The target is the Holliday junction DNA helicase RuvB from Bacillales, possibly a single domain of it.

Target sequence: MTEGLAREALTLLQVDPRGLDTIDQRLLTTIIASFRGGPVGLDTIAASIGEERETIEDMQEPYLLQIGFLQRTPRGRLVTDAAYEHLGLTKSE

Starting minibinder sequence: SRRRAILREAERILRDARRLAARVRGRVPPSMREAVSEIFQLGIEAIEFSLSVLREILDEDSEEAARLREYLLYRIRRTYEKLERVADLILRRL

This is the structural model for those sequences.
Amino acid sequence: MTEGLAREALTLLQVDPRGLDTIDQRLLTTIIASFRGGPVGLDTIAASIGEERETIEDMQEPYLLQIGFLQRTPRGRLVTDAAYEHLGLTKSE
Amino acid sequence: SRRRAILREAERILRDARRLAARVRGRVPPSMREAVSEIFQLGIEAIEFSLSVLREILDEDSEEAARLREYLLYRIRRTYEKLERVADLILRRL
């Protein structure tokens, strides 16, 4: 298979072994990069990634909570160690 | 019950994904087979993981669990649709 065809196929597939889609990945990486992994409020997250709060609350958040990549606290949402490990990222100092 | 129907559908999709991968692998030249297998395995692994999560919550009675089961099936279907598009892309280039 040519490199170009393989790249087209991977772009079209856009899957992650834990089932993360592009919005899931943007949500987690934005919290990590812009908010040091949280805690951060859902409205702020939505604004930062350009998505509706309702969409995140109804679609991404329940899945990420269930698989242990996101956590709710009284002060907002936190990204978990499991998510850092999955994304190959390290916590900022 | 609806939760059992969701599980059966998700399991059928996984079988269909595996059959699709085998079909494409059988139609491409030997030089392409490893790459094709690796690409399809990414999609199959994503379906397998979502199915494992579905099984974890299968017996939960909350409305939240019911919605999440529907969403997991939706994600599984979307991944399979992407695998079909990948299959079409690869086979058209032969």
């Amino acid at each position: 298979m040519t490199e170009g065809l393989a790249r087209e196929a991977l772009t079209l597939l856009q899957v992650d072994p834990r089932g993360l889609d592009t919005i899931d990945q943007r949500l987690l990486t934005t919290i990590i990069a812009s908010f040091r992994g949280g805690p951060v409020g859902l409205d702020t997250i939505a604004a930062s990634i350009g998505e509706e709060r309702e969409t995140i609350e109804d679609m991404q958040e329940p899945y990420l909570l269930q698989i242990g990549f996101l956590q709710r606290t009284p002060r907002g949402r936190l990204v978990t160690d499991a998510a850092y490990e999955h994304l190959g990222l390290t916590k900022s100092e | 019950s609806r939760r059992r129907a969701i599980l059966r559908e998700a399991e059928r999709i996984l079988r269909d994904a595996r059959r699709l991968a085998a079909r494409v692998r059988g139609r491409v030249p030997p030089s392409m087979r490893e790459a094709v297998s690796e690409i399809f395995q990414l999609g199959i692994e994503a379906i397998e993981f979502s199915l494992s999560v579905l099984r974890e919550i299968l017996d939960e009675d909350s409305e939240e669990a019911a919605r999440l089961r529907e969403y997991l099936l939706y994600r599984i279907r979307r991944t399979y649709e992407k695998l079909e598009r990948v299959a079409d892309l690869i086979l058209r280039r032969l």

All structures and binding outcomes described here come from computational prediction, and none has been measured.

The first candidate combines Ala35Glu in binder helix 2 with Val86Ile in helix 3 and is predicted to bind better than the starting design. Ala35 rests against target Met1, whereas the longer glutamate reaches Thr2 and forms a hydrogen bond. Ile86 keeps the valine's nonpolar contacts with target Ala9 and Leu13, though not with Leu12. Either change could account for the gain, and both are carried forward in the parent sequence, the best design so far.

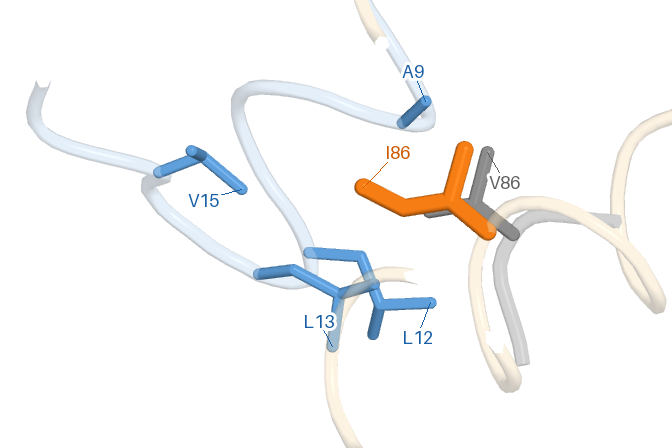
Val86Ile near target Ala9, Leu12, Leu13 and Val15, with the old side chain gray, the new one orange and target residues blue. Here and below, any dashes link polar atoms that lie close in one sampled model; the text counts only contacts that most of the models share.

Phe49Leu with Ile86Val is computed to be strongly unfavorable. In binder helix 2, Phe49 spans target Arg18 and Ile67, but the smaller leucine reaches only Arg18. Val86 lies against target Ala9, Leu12 and Leu13, as it does in the starting design. Losing the aromatic ring is a plausible cause, although the pair does not isolate it. The parent sequence is retained.

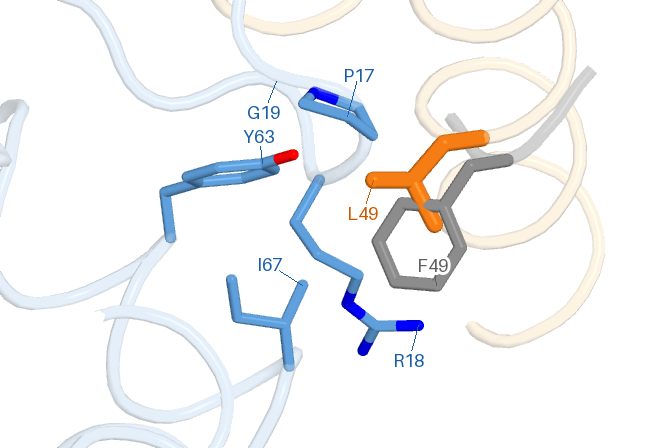
Phe49Leu with target Pro17, Arg18, Gly19, Tyr63 and Ile67.

Arg75Phe and Lys82Asn, both in helix 3, together come out far behind in the prediction. In the parent sequence, Arg75 forms a salt bridge with target Asp24, hydrogen-bonds to the Gly19 backbone and leans on Tyr63. Binder Lys82 lies along target Leu13 and bonds to its backbone. Phenylalanine cannot supply the arginine's polar interactions, and asparagine lacks the lysine's reach. The candidate has no reliably modelled binding mode and is discarded.

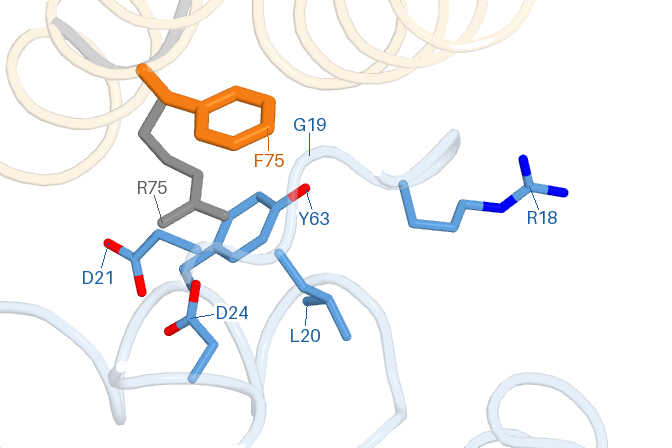
Arg75Phe, superimposed on the parent pose, with target Gly19, Asp21, Asp24 and Tyr63.

Tyr71Leu, alone in helix 3, is predicted to be highly beneficial. The tyrosine contacts target Met59 and Tyr63, while leucine sits against Met59 and Pro62. A compact, branched hydrocarbon probably fits this nonpolar part of the target helix better than a long ring with a hydroxyl group. Contacts also shift farther away, with binder Ile39 meeting target Ala9 and binder Leu42 meeting Leu13. This candidate becomes the parent sequence.

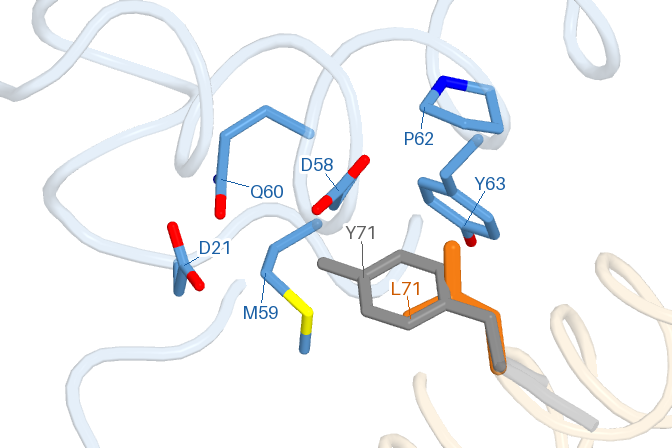
Tyr71Leu with target Asp58, Met59, Pro62 and Tyr63.

The candidate carrying Ile57Ser and Arg75Asn is predicted to bind much worse, and is dropped. Ile57 in helix 2 ordinarily touches target Gln66, and serine offers far less surface. Asparagine is polar but uncharged, and is probably too short to reproduce the links from Arg75 to target Asp24 and the backbones of Gly19 and Met59. Again the complex cannot be modelled with confidence. The shared loss of Arg75 suggests that it is an anchor, though a second substitution accompanies it each time.

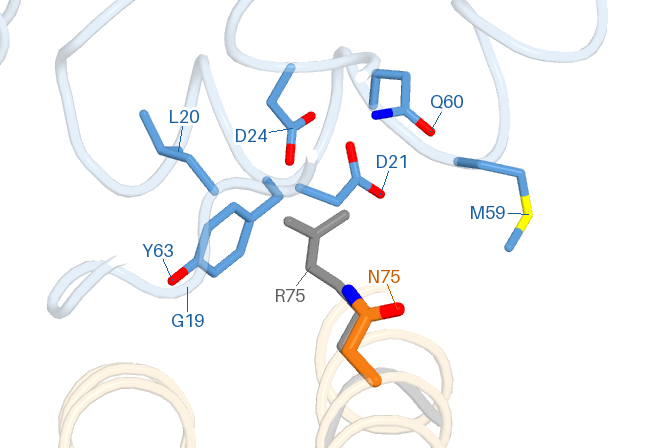
Arg75Asn, superimposed on the parent pose, with target Gly19, Asp24, Met59 and Tyr63.

Ala46Gly with Ile86Val is predicted to be neutral, leaving the parent sequence in place. Binder Ala46 in helix 2 contacts target Val15, whereas glycine only grazes the loop at Asp16, Pro17 and Gly19. Val86 keeps target Ala9 and Leu13, and binder Leu89 takes over the contact with Leu12. Since valine is tolerated here, the earlier loss with Phe49Leu and Ile86Val more likely arises at position 49.

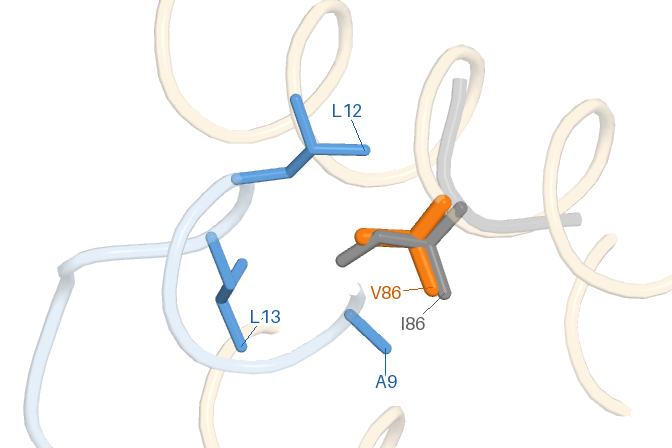
Ile86Val with target Ala9, Leu12 and Leu13.

The single substitution Leu71Lys is computed to be unfavorable and is not kept. Lysine still touches target Met59, but trades Pro62 for Asp58 without forming a salt bridge. The result fits a preference for a compact nonpolar side chain on the Met59 and Pro62 surface, which a flexible, charged residue covers poorly.

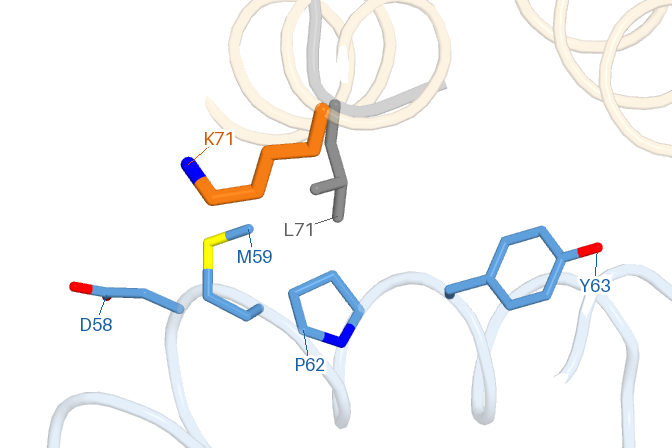
Leu71Lys with target Asp58, Met59, Pro62 and Tyr63.

Phe49Tyr together with Leu89Asn comes out level in the prediction and is not adopted. Tyrosine preserves the ring and its contacts with target Arg18, Tyr63 and Ile67, although binder Ser50 loses its hydrogen bond to Tyr63. Near the end of helix 3, Asn89 gives up the leucine's contacts with target Leu5, Glu8 and Ala9 and only brushes Leu12. This edge of the interface appears forgiving, unless the two changes offset each other.

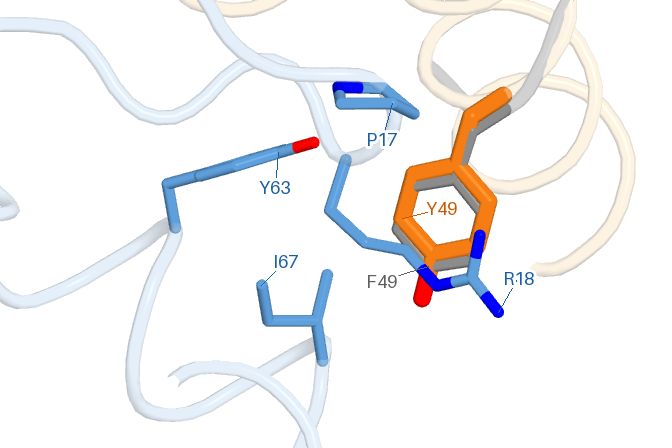
Phe49Tyr with target Pro17, Arg18, Tyr63 and Ile67.

Glu35Asp and Glu45Gln, both in helix 2, are jointly predicted to be neutral. The shorter Asp35 still touches target Met1, and the uncharged Gln45 still touches Pro17. Neither glutamate forms a salt bridge with the target in the parent sequence, which may explain why these conservative changes matter little. Neither is carried forward.

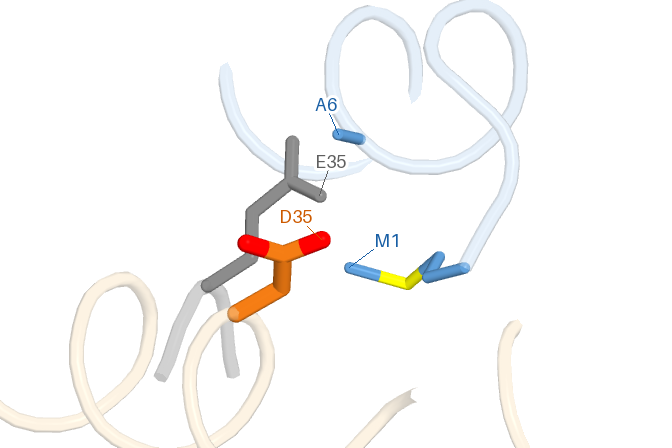
Glu35Asp with target Met1 and Ala6.

On its own, Phe49Asp is predicted to be severely deleterious. Aspartate gains a salt bridge with target Arg18 and a hydrogen bond to Tyr63, but loses the ring's nonpolar contacts with Tyr63 and Ile67. Binder Ile39 also parts from target Ala9. The new polar bonds apparently cannot make up for the aromatic surface and the cost of removing water from a carboxylate. The parent sequence keeps Phe49.

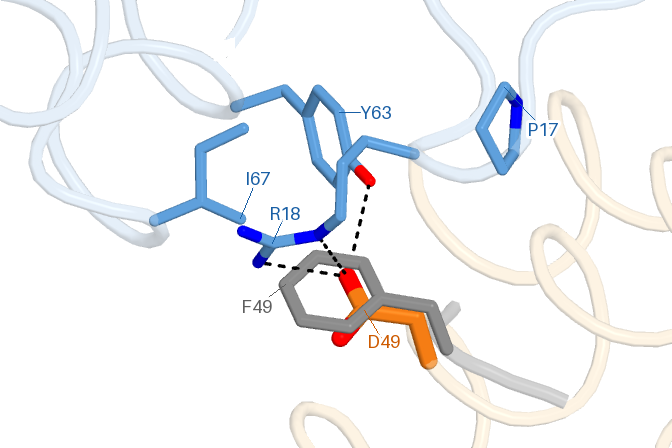
Phe49Asp with target Pro17, Arg18, Tyr63 and Ile67.

Pairing Leu42Lys in helix 2 with Leu72Met in helix 3 yields a candidate predicted to bind far worse, so both leucines stay. Binder Leu42 lies against target Leu13 and Pro17, whereas lysine touches Leu10 instead. Met72 keeps the contact with target Tyr63, though the hydrogen bond from binder Ser50 to that tyrosine disappears. Placing a charge among nonpolar target residues is the likelier problem, but the methionine may contribute.

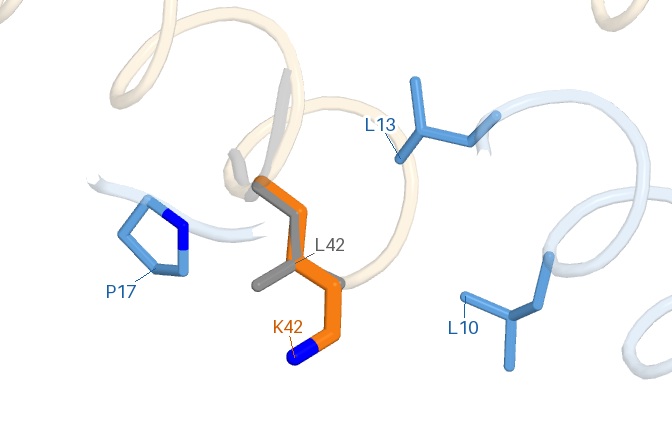
Leu42Lys with target Leu10, Leu13 and Pro17.

Ala46Pro with Ser50Gln, one turn apart in helix 2, comes out ahead in the prediction. Proline keeps the alanine's contact with target Val15 and adds Pro17. Glutamine retains the serine's hydrogen bond to target Tyr63 and also lies against that residue. Meanwhile, binder Leu42 leaves target Leu13 and Pro17, and binder Phe49 leaves Tyr63. Proline usually strains a helix, so a closer fit to the target loop may compensate, or glutamine may supply the gain. Both substitutions enter the parent sequence.

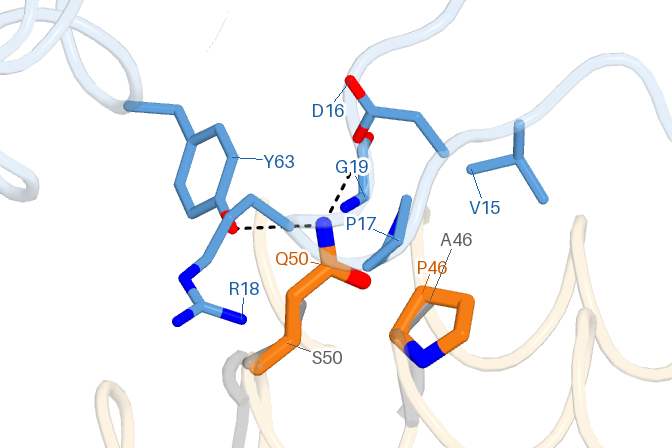
Ala46Pro and Ser50Gln with target Val15, Pro17, Arg18 and Tyr63.

Phe49Trp with Arg85Met is computed to be neither favorable nor unfavorable, and the parent sequence stands. Tryptophan stays against target Arg18 and hydrogen-bonds to Tyr63, while the contact with Ile67 passes to binder Val53. In helix 3, Met85 touches target Leu12 just as the arginine does, suggesting that this contact needs no charge. Position 49 again appears to accept an alternative aromatic ring.

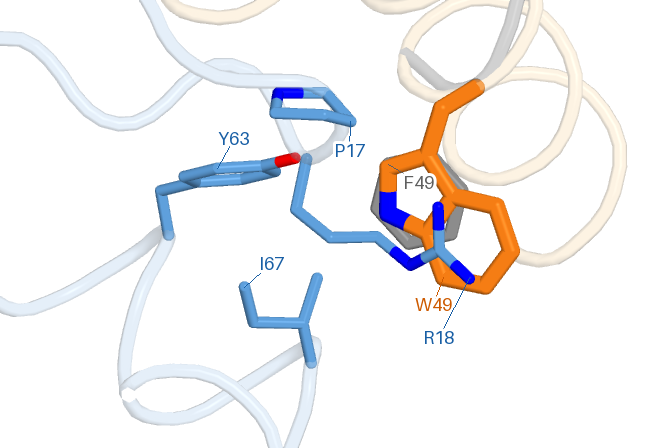
Phe49Trp with target Pro17, Arg18, Tyr63 and Ile67.

The charge reversal Glu56Arg in helix 2 is predicted to be neutral and is not retained. The glutamate makes only marginal contact with target Gln66, and arginine finds no consistent partner. A position at the rim of the interface probably has little to gain or lose from its charge.

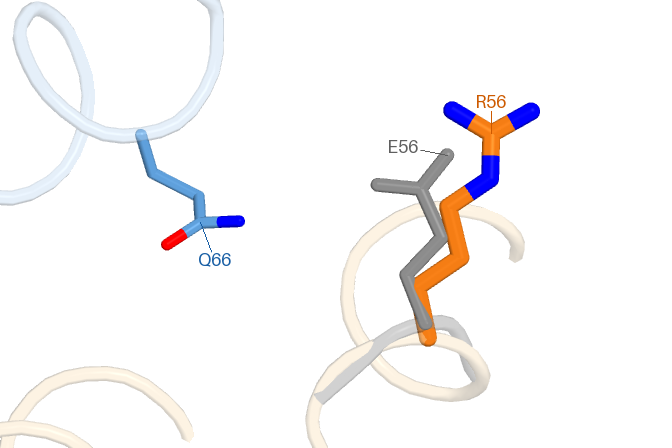
Glu56Arg with target Gln66.

Combining Glu45Gln with Glu56Lys leaves predicted binding about the same. Gln45 maintains the contact with target Pro17, and Lys56, like arginine before it, has no lasting contact with the target. Neither acidic group on this binder helix seems necessary, and the parent sequence is unchanged.

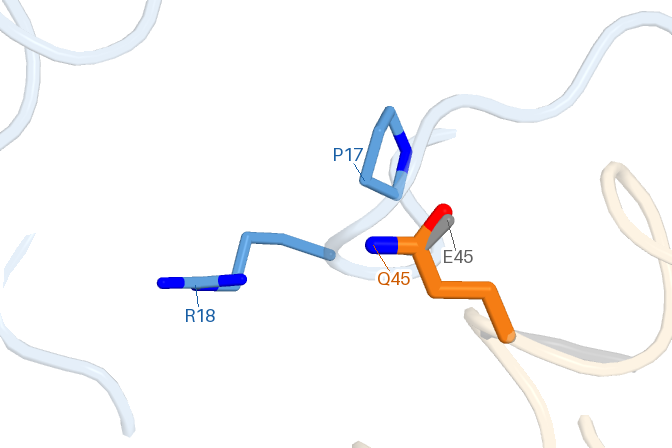
Glu45Gln with target Pro17 and Arg18.

Tyr74Met in helix 3 comes out even with the parent sequence in the prediction and is set aside. Both side chains rest on target Met59, so a flexible nonpolar chain seems to serve as well as a ring. The salt bridge between binder Arg78 and target Asp21 disappears without evident cost.

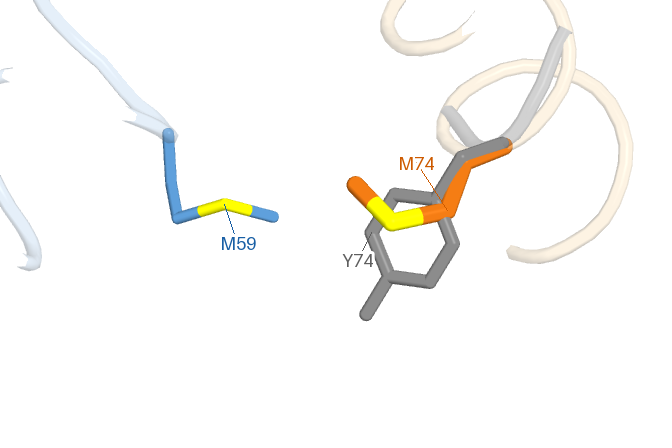
Tyr74Met with target Met59.

Ile86Lys is predicted to be deleterious, and isoleucine is kept. Lysine still contacts target Leu12 and Leu13 and adds a hydrogen bond to the Leu12 backbone, but it loses Ala9. Binder Ile39 also separates from target Ala6 and Ala9. This nonpolar face of the target helix seems better served by a branched hydrocarbon than by a charged chain with an extra polar bond.

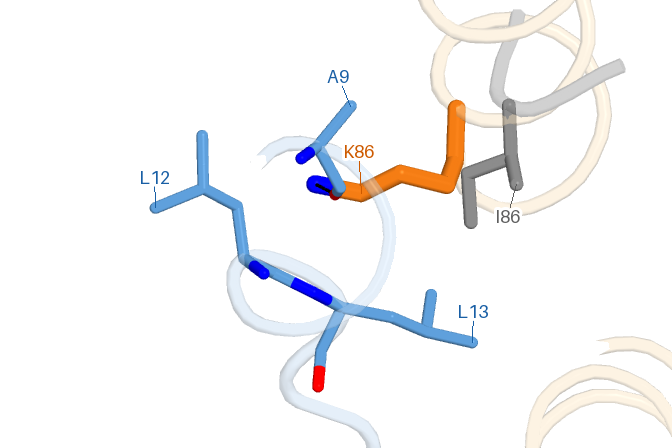
Ile86Lys with target Ala9, Leu12 and Leu13.

With Leu68Tyr and Leu71Asn in helix 3, the candidate is predicted to bind worse and is not taken forward. Tyr68 preserves the leucine's contacts with target Pro62 and Gln66. Asn71 keeps Pro62 and hydrogen-bonds to the backbones of Asp58 and Met59, but loses the nonpolar contact with Met59. A new salt bridge between binder Glu64 and target Arg72 does not prevent the decline. The outcome agrees with a preference for leucine at position 71, although the tyrosine's share is unresolved.

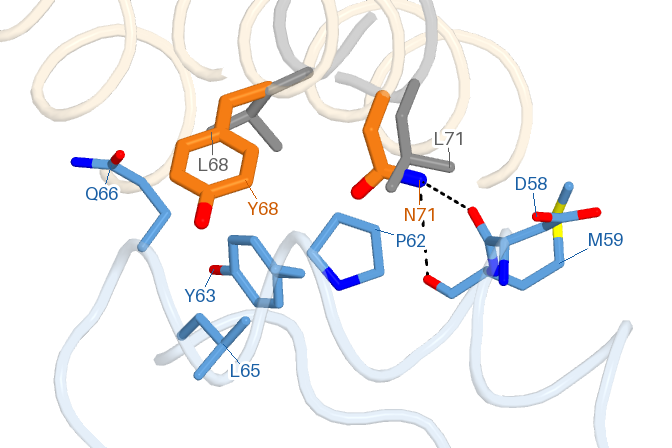
Leu71Asn and Leu68Tyr with target Asp58, Met59, Pro62 and Gln66.

The best design overall carries Ala35Glu, Ala46Pro, Ser50Gln, Tyr71Leu and Val86Ile. It has a confidently modelled interface and is predicted to bind far better than the starting design.

Final minibinder sequence: SRRRAILREAERILRDARRLAARVRGRVPPSMREEVSEIFQLGIEPIEFQLSVLREILDEDSEEAARLRELLLYRIRRTYEKLERIADLILRRL

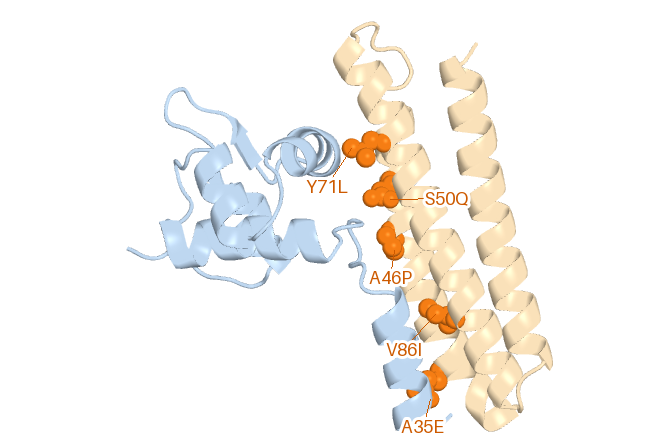
The final complex, with the target pale blue, the binder pale orange and side chains that differ from the start shown as orange spheres.

For this target, the predictions favor a binder whose helices 2 and 3 cover nonpolar patches around a polar anchor. Position 71 does best with leucine against target Met59 and Pro62. Position 49 favors an aromatic ring beside target Arg18 and Ile67, with phenylalanine, tyrosine and tryptophan all appearing acceptable. Position 86 suits isoleucine or valine against target Ala9, Leu12 and Leu13. The likely anchor is binder Arg75, which reaches target Asp24 and nearby backbone groups. Paired substitutions also support keeping binder Lys82 and Leu42, and using Pro46 with Gln50 against target Val15, Pro17 and Tyr63.

The predictions argue against replacing Arg75, putting a smaller nonaromatic residue at binder position 49, or introducing the charged residues tried at 49, 71 and 86, and probably 42. New hydrogen bonds or salt bridges at 49, 71 and 86 do not make up for lost nonpolar contact in these models. Binder positions 45, 56, 74, 85 and 89 appear more tolerant and offer the most room for variation.